# Fitting a minibinder to a phage metallopeptidase domain

A surface that mixes exposed backbone, hydrophobic patches and charged side chains poses a chemical problem: a binder must cover the nonpolar parts without stranding the polar groups between them. Such was the site on this target, a phage metallopeptidase domain-containing protein from Bacillota. All structures and binding effects described here were computed, not measured.

Target sequence: MKAFPFPDKISSRQELARDLLYRKIPAADRGKITDQAWETGAKAARELIRSRPGADIYEHVKHQGLAVEFEEKDNVAGNLRYFSEYFPAAKKIVVYVEAVKKWAASNNLPFEKALEIMLAHELFHHLECTKYGLTAEQYTVPTWQIGKFKWGKSSILALSEIGAHGFAYTYFELMNKSGIKTDRPSR

Starting minibinder: MEIIQAVAFRPDDDTLVFRFVLRDDDGNLKRIDYVLRSDGSLSSTFEPFRYRPVEPLDGDEPPFYY

Co-folded model of the target and the binder:
Amino acid sequence: MKAFPFPDKISSRQELARDLLYRKIPAADRGKITDQAWETGAKAARELIRSRPGADIYEHVKHQGLAVEFEEKDNVAGNLRYFSEYFPAAKKIVVYVEAVKKWAASNNLPFEKALEIMLAHELFHHLECTKYGLTAEQYTVPTWQIGKFKWGKSSILALSEIGAHGFAYTYFELMNKSGIKTDRPSR
Amino acid sequence: MEIIQAVAFRPDDDTLVFRFVLRDDDGNLKRIDYVLRSDGSLSSTFEPFRYRPVEPLDGDEPPFYY
């Protein structure tokens, strides 16, 4: 139904299974923690839009003090293609232009729309690092378990990606409904 | 320094990885892998942890970390 290429809420739940600690998460908890992580992102998107009505994603990124750098390459490592990266210490987003072009072509999107989606994804990681706290930390499992003895706590990194999905999806759903960045002439 | 995630896993039959994601006092995430191979070699890597949107390549369902 939706033409949006990022996962919707249901599809985003599959991200949890990619976490290395997935099998340690009780099945009864999996649904609620993915829903909570998604809603963290969705709430952040609503707050961002309310804070600066009419701003586009480029203006939001600039307002947060983030630099955007473009590398004219694809970025494939193992079986994964990386479209962009957020570097917290450097306060920058790096975009892998050839990777984003391939993704845009696969999804019948103009490059600029694909870029906006990637920037929204990385902007959420900036917000969780600087404002909301890491979404990954909303749930922990024991790091080590031998029989009944449990030791240490480990966060679920996939929850931060689910939060980024919720942020980007909600941001563009609301921007589309509001017509904030329409460039089409109208009567 | 605070441990965010620690895990031991096998990316293949010949390799055991102990991975640590840490947060330093400035809030930056770092990743340390200790890699033990079946031939007895041991190596380690240290790098900034990176937030990245990804898509698996067609026909593959890889884990995030290899």

The binder's first strand lay against the target loop containing S154 and S155, while its fifth paired with the target strand around R81 and F83. A script chose the mutations. Each design was built on and compared with the template, the best binder up to that point, and only improvements were carried forward.

## L29E/E55V

Binder L29, in the third strand, rested against target L134. In the fifth strand, E55 paired its backbone with target R81 and touched F83. Predicted binding deteriorated after L29E/E55V. No reliable pose emerged, so the cause was uncertain, although a carboxylate would be a poor partner for leucine.

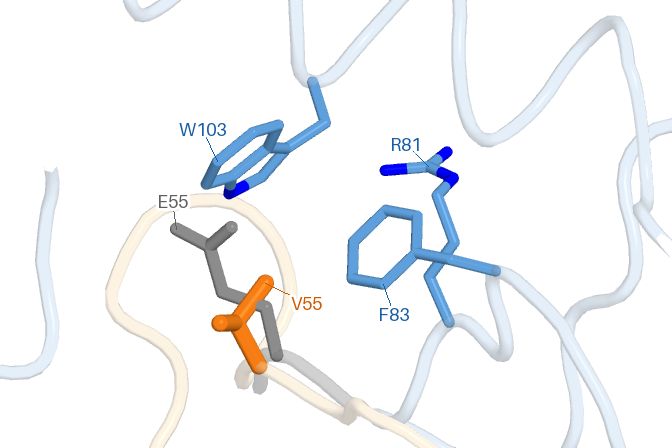
E55V near target R81, F83 and W103, with the old side chain in gray, the new in orange and target residues in blue. Only one of the repeated predictions is pictured each time, with dashes for its possible hydrogen bonds; the text follows the consensus of the predictions, so the two can differ.

## P53T/P63Y

Binder P53, in the fifth strand, hydrogen-bonded to the backbone of target F83 and contacted M118 and H121. P63, in the tail, had no lasting partner. P53T/P63Y seemed to enhance predicted affinity greatly and became the template.

T53 extended the backbone pairing to target S84 and hydrogen-bonded to E122, while Y63 met target R18 and binder Y66 reached target L157. Threonine offers an amide hydrogen and a hydroxyl that proline lacks, plausibly suiting this polar spot, but either mutation could have contributed.

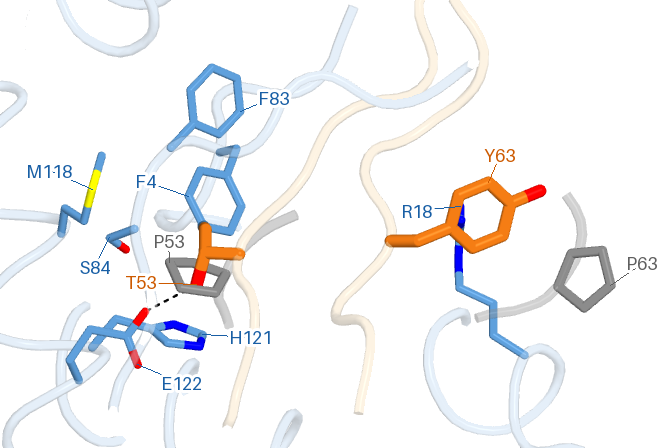
P53T/P63Y with target R18, F83, S84 and E122.

## I4D/T53I

Binder I4, in the first strand, held target S155 through its backbone, and T53 bonded to target F83, S84 and E122. Computationally, the binder carrying I4D/T53I bound far less favorably than the template. It could not be placed with confidence. Isoleucine removed the hydroxyl at 53, and aspartate, a poor strand former, may have unsettled the first strand.

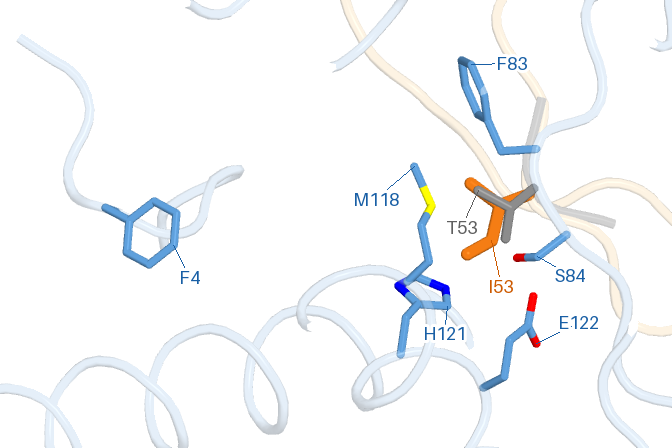
T53I with target F83, S84, H121 and E122.

## I4Q/R23L

Binder I4 paired with target S155, and R23, in the second strand, formed a salt bridge with target E137. The predicted consequence of I4Q/R23L for complex formation was a large loss. The pose was too uncertain to interpret, but leucine could not have preserved that salt bridge.

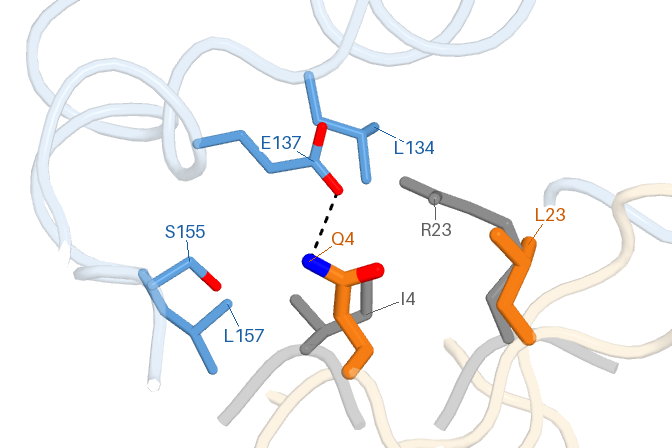
I4Q/R23L with target L134, E137 and S155.

## Q5N

Binder Q5, in the first strand, hydrogen-bonded to target D19 and the S155 backbone, and touched L21, S154 and L157. For Q5N, the computed call was that binding went up, and the mutation joined the template.

Asparagine gave up target D19 and L21, kept S155 and L157, and gained a hydrogen bond to S154. The shorter amide probably fitted the serine loop better. Binder Y63 also gained a hydrogen bond to target E15.

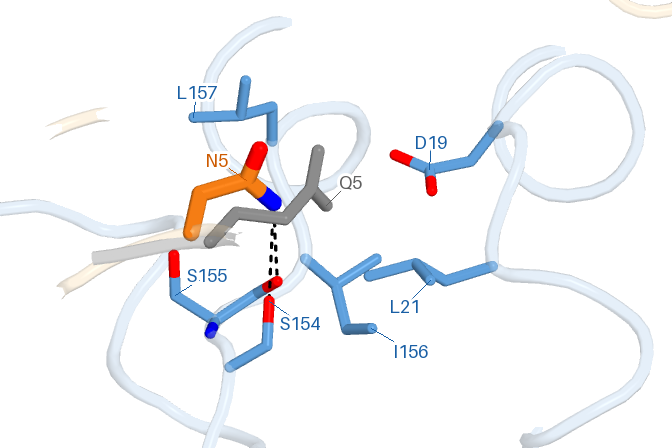
Q5N with target D19, S154, S155 and L157.

## P56A/E61P

Binder P56, ending the fifth strand, only grazed target R18, N79 and L80, and E61 in the following loop brushed R18. Predicted binding remained comparable after P56A/E61P, so the template was kept. P61 gained contact with target L80 while binder Y63 lost it, perhaps an even trade.

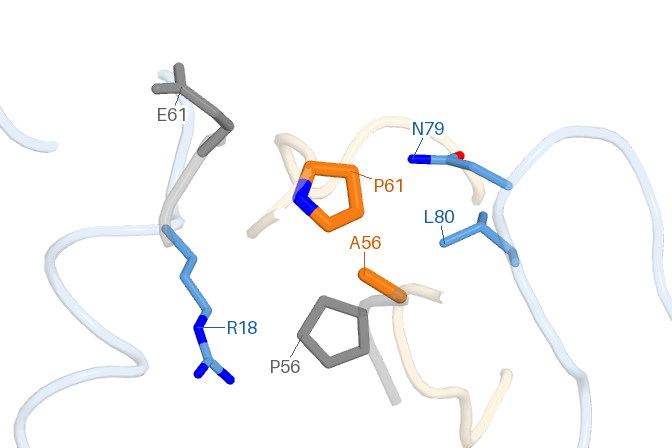
P56A/E61P with target R18, N79 and L80.

## N5L

Binder N5 hydrogen-bonded to target S154 and S155 and touched L157. N5L seemed to diminish predicted affinity. Leucine contacted target L21 and L157 but lost the bonds to the serines. Since it is close to asparagine in size, this suggested that the position needed a well-placed amide more than nonpolar surface.

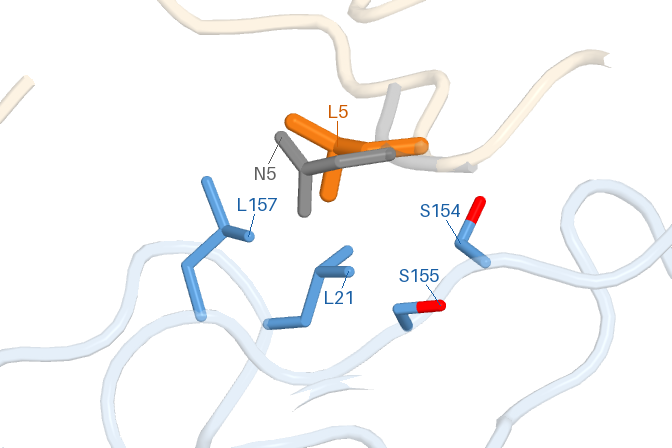
N5L with target L21, S154, S155 and L157.

## E55D/P62F

Binder E55 met target R81 and F83, while P62 in the tail lay against target L20. Computationally, the binder carrying E55D/P62F bound less favorably than the template.

D55 kept both partners and F62 reached target W103, but binder T53 lost its contacts with target H121. The mutations may have nudged the fifth strand out of position.

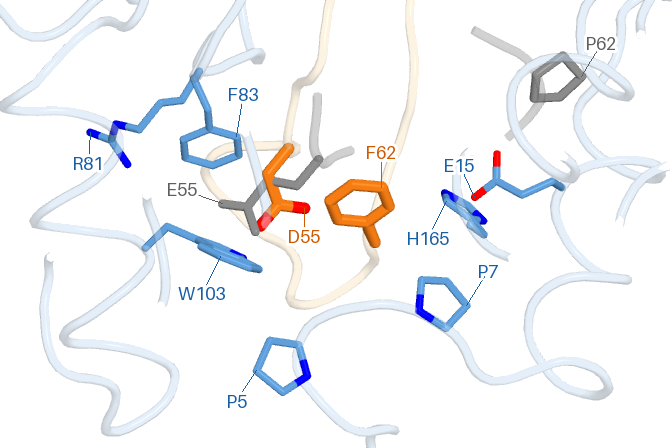
E55D/P62F with target R81, F83 and W103.

## E55D

Here the only change was to binder E55, the partner of target R81 and F83. The modelled effect of E55D on complex formation was a loss.

Aspartate retained those contacts and even added a salt bridge to target K2, so the contacts did not explain the result. Its weaker preference for strands was a possible cause. Shortening this side chain was evidently unfavorable even without P62F.

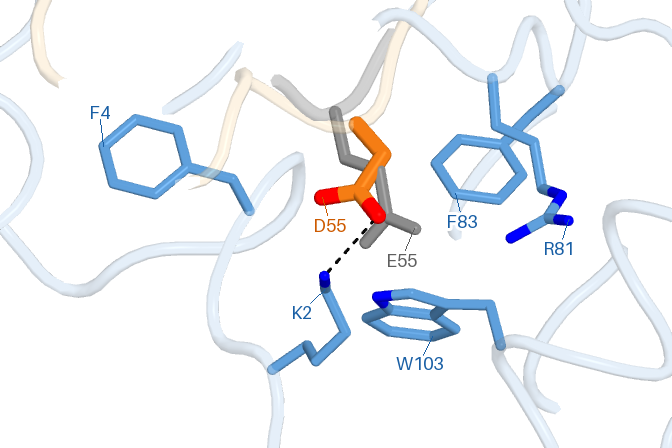
E55D with target K2, R81 and F83.

## F49Y/Y51F

Binder F49, in a loop, skimmed target F87 and P88. Y51, in the fifth strand, paired with the backbone of target Y86 and nestled among Y86, P88, H125 and C129. The prediction for F49Y/Y51F was that binding rose, and both mutations entered the template.

Y49 remained peripheral, and F51 kept tyrosine's partners. In the tail, binder Y65 reached target L80, and Y66 replaced Y63 in bonding to target E15. Removing a hydroxyl from a largely nonpolar pocket may have helped, though the mutations were not separated.

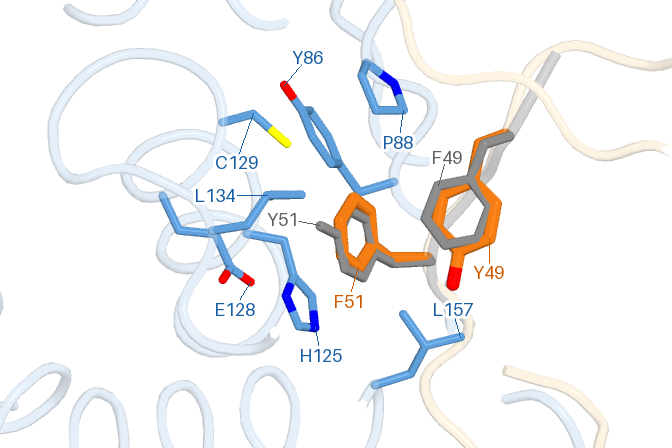
F49Y/Y51F with target Y86, P88, H125 and C129.

## F51R/D58Q

Binder F51 occupied the pocket of target Y86, P88, H125 and C129, while loop residue D58 lay just within reach of target N79. Predicted binding deteriorated sharply after F51R/D58Q.

R51 formed a salt bridge with target E161 but abandoned P88 and C129, and the Q58 backbone bonded to N79. The new polar contacts apparently could not replace a ring in the pocket.

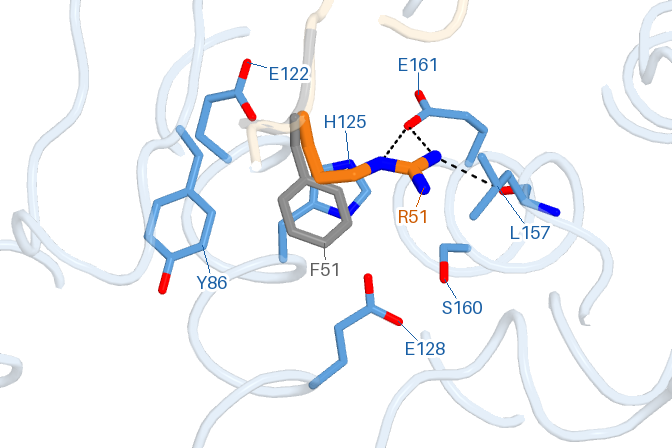
F51R with target Y86, H125, L157 and E161.

## R52E/Y66F

Binder R52, in the fifth strand, touched target Y82 and formed a salt bridge with E85. The terminal Y66 hydrogen-bonded to target E15 and contacted D19, L157, A158 and E161. R52E/Y66F appeared to lower computed affinity.

E52 placed like charge beside target E85, and F66 lost tyrosine's partners, merely brushing target W144. Either repulsion or the loss of the hydroxyl anchor could have been responsible.

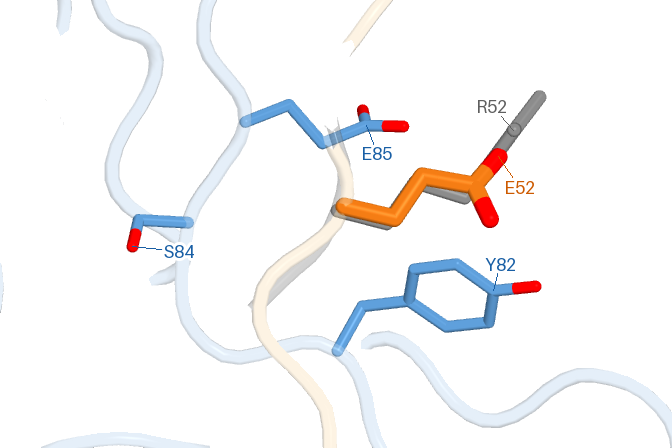
R52E with target Y82, S84 and E85.

## L57P/P62K

Binder L57, just past the fifth strand, hydrogen-bonded to the backbone of target N79 and touched L80 and R81. P62 now leaned on target R18. In the model, the binder carrying L57P/P62K bound much less favorably than the template.

P57 lost the backbone bond and target R81, and K62 found no stable partner. Proline's missing amide hydrogen probably frayed the end of the pairing.

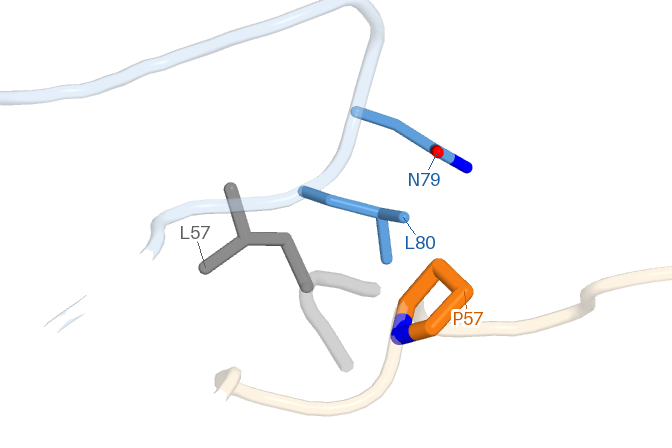
L57P with target N79 and L80, the old binder laid onto the new pose.

## L29Y

Binder L29 made a nonpolar contact with target L134. The predicted consequence of L29Y was a large loss of binding.

Tyrosine only skimmed target P88, C129 and L134, the pose shifted, and binder R52 lost its salt bridge to target E85. The ring was probably too bulky for a spot that suited leucine.

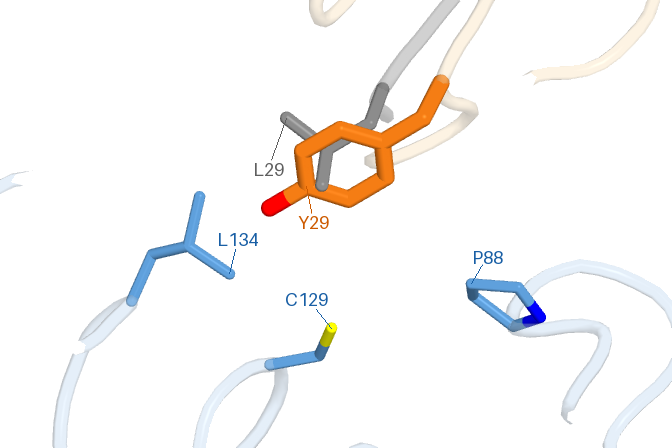
L29Y with target P88, C129 and L134.

## R23K/F51Y

Binder R23 formed a salt bridge with target E137, and F51 sat in the pocket by target H125. The computed call for R23K/F51Y was that binding fell steeply.

K23 kept the bridge and Y51 kept the pocket partners, so their contacts did not explain the drop. Lysine's different geometry or the restored hydroxyl may have mattered.

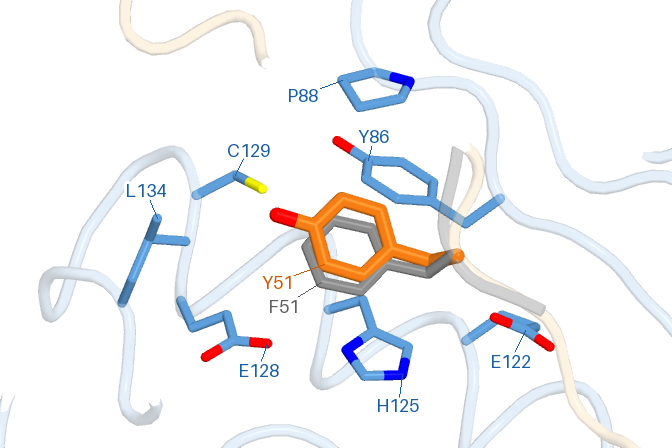
F51Y with target Y86, P88, H125 and C129.

## F18H/R23Y

In the binder's second strand, F18 had no persistent target contact, whereas R23 paired with target E137. Predicted binding worsened greatly after F18H/R23Y.

Y23 offered target E137 only a neutral hydrogen bond, likely a weak substitute for a salt bridge. H18 stayed off the interface but could have disturbed the binder's fold.

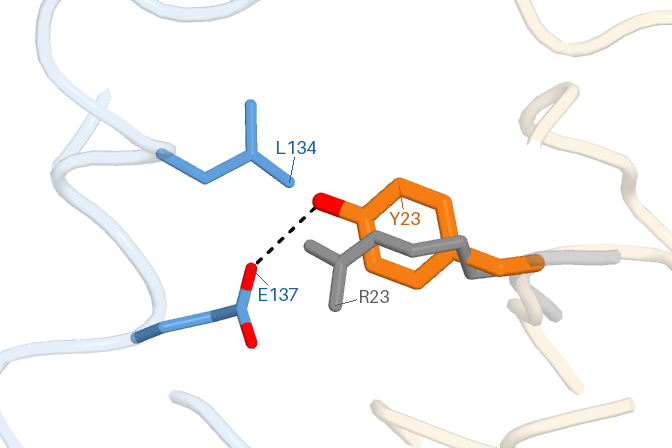
R23Y with target L134 and E137.

## F51P/Y66F

Binder F51 supplied a pocket ring and backbone pairing with target Y86, while Y66 bonded to target E15. F51P/Y66F seemed to cut predicted affinity severely. No dependable complex was modelled. Proline would remove both the ring and a backbone donor, and phenylalanine the tail's hydroxyl.

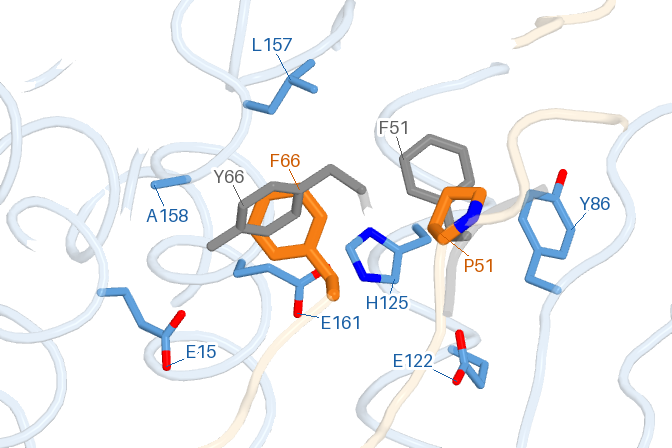
F51P/Y66F with target E15, Y86, H125 and L157.

## F51Y/Y66F

Binder F51 contacted target Y86, P88, H125 and C129, and Y66 linked target E15 with the patch around L157. Computationally, the binder carrying F51Y/Y66F bound far less favorably than the template.

Y51 kept the pocket contacts, but F66 retained only target E161, and binder T53 lost its hydrogen bond to target H121. A hydroxyl seemed useful at 66 and unwelcome at 51, although neither change was tested alone.

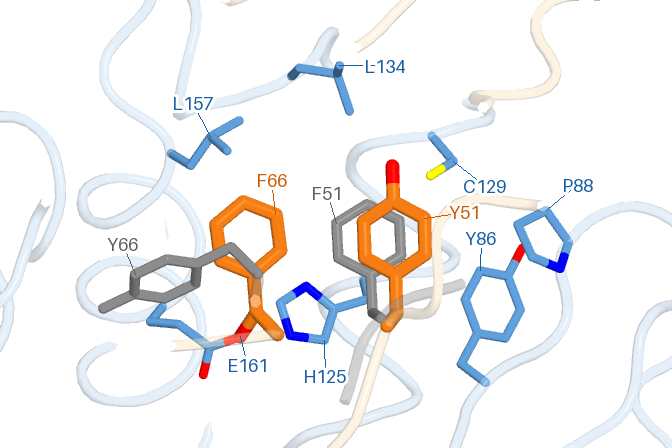
F51Y/Y66F with target Y86, H125, L157 and E161.

## The resulting binder

The best design carried Q5N/F49Y/Y51F/P53T/P63Y. It was predicted to bind far better than the starting binder, with a confidently modelled interface.

Final sequence: MEIINAVAFRPDDDTLVFRFVLRDDDGNLKRIDYVLRSDGSLSSTFEPYRFRTVEPLDGDEPYFYY

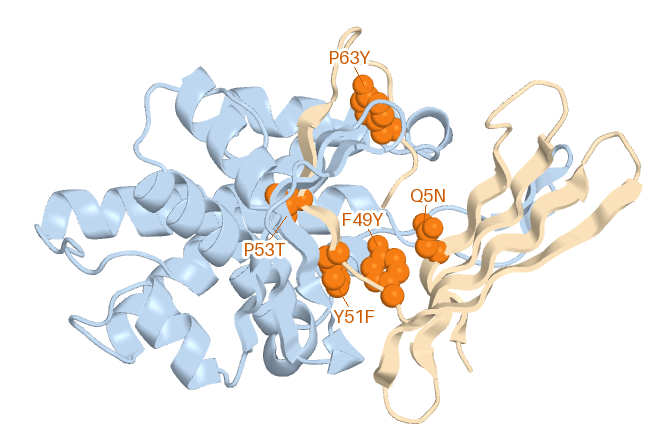
The final complex, with the target in pale blue, the binder in pale orange and the changed side chains as orange spheres.

## What this target wants

The predictions favored unbroken backbone pairing from binder positions 51 to 57 along target Y86 to N79. Within that stretch, they favored phenylalanine at 51 for the pocket, arginine at 52 beside target E85, threonine at 53 near target H121 and E122, glutamate at 55 and leucine at 57.

Elsewhere, they favored isoleucine at 4 and asparagine at 5 against the serine loop, arginine at 23 for target E137, leucine at 29 for target L134, and tyrosine at 66 for target E15. Only positions 5, 29 and 55 were tested singly, so the other preferences remained tentative.

The modelled results argued against proline at 51 or 57, charge in the pocket, an acid facing target E85, leucine at 5, a bulky ring at 29 and aspartate at 55.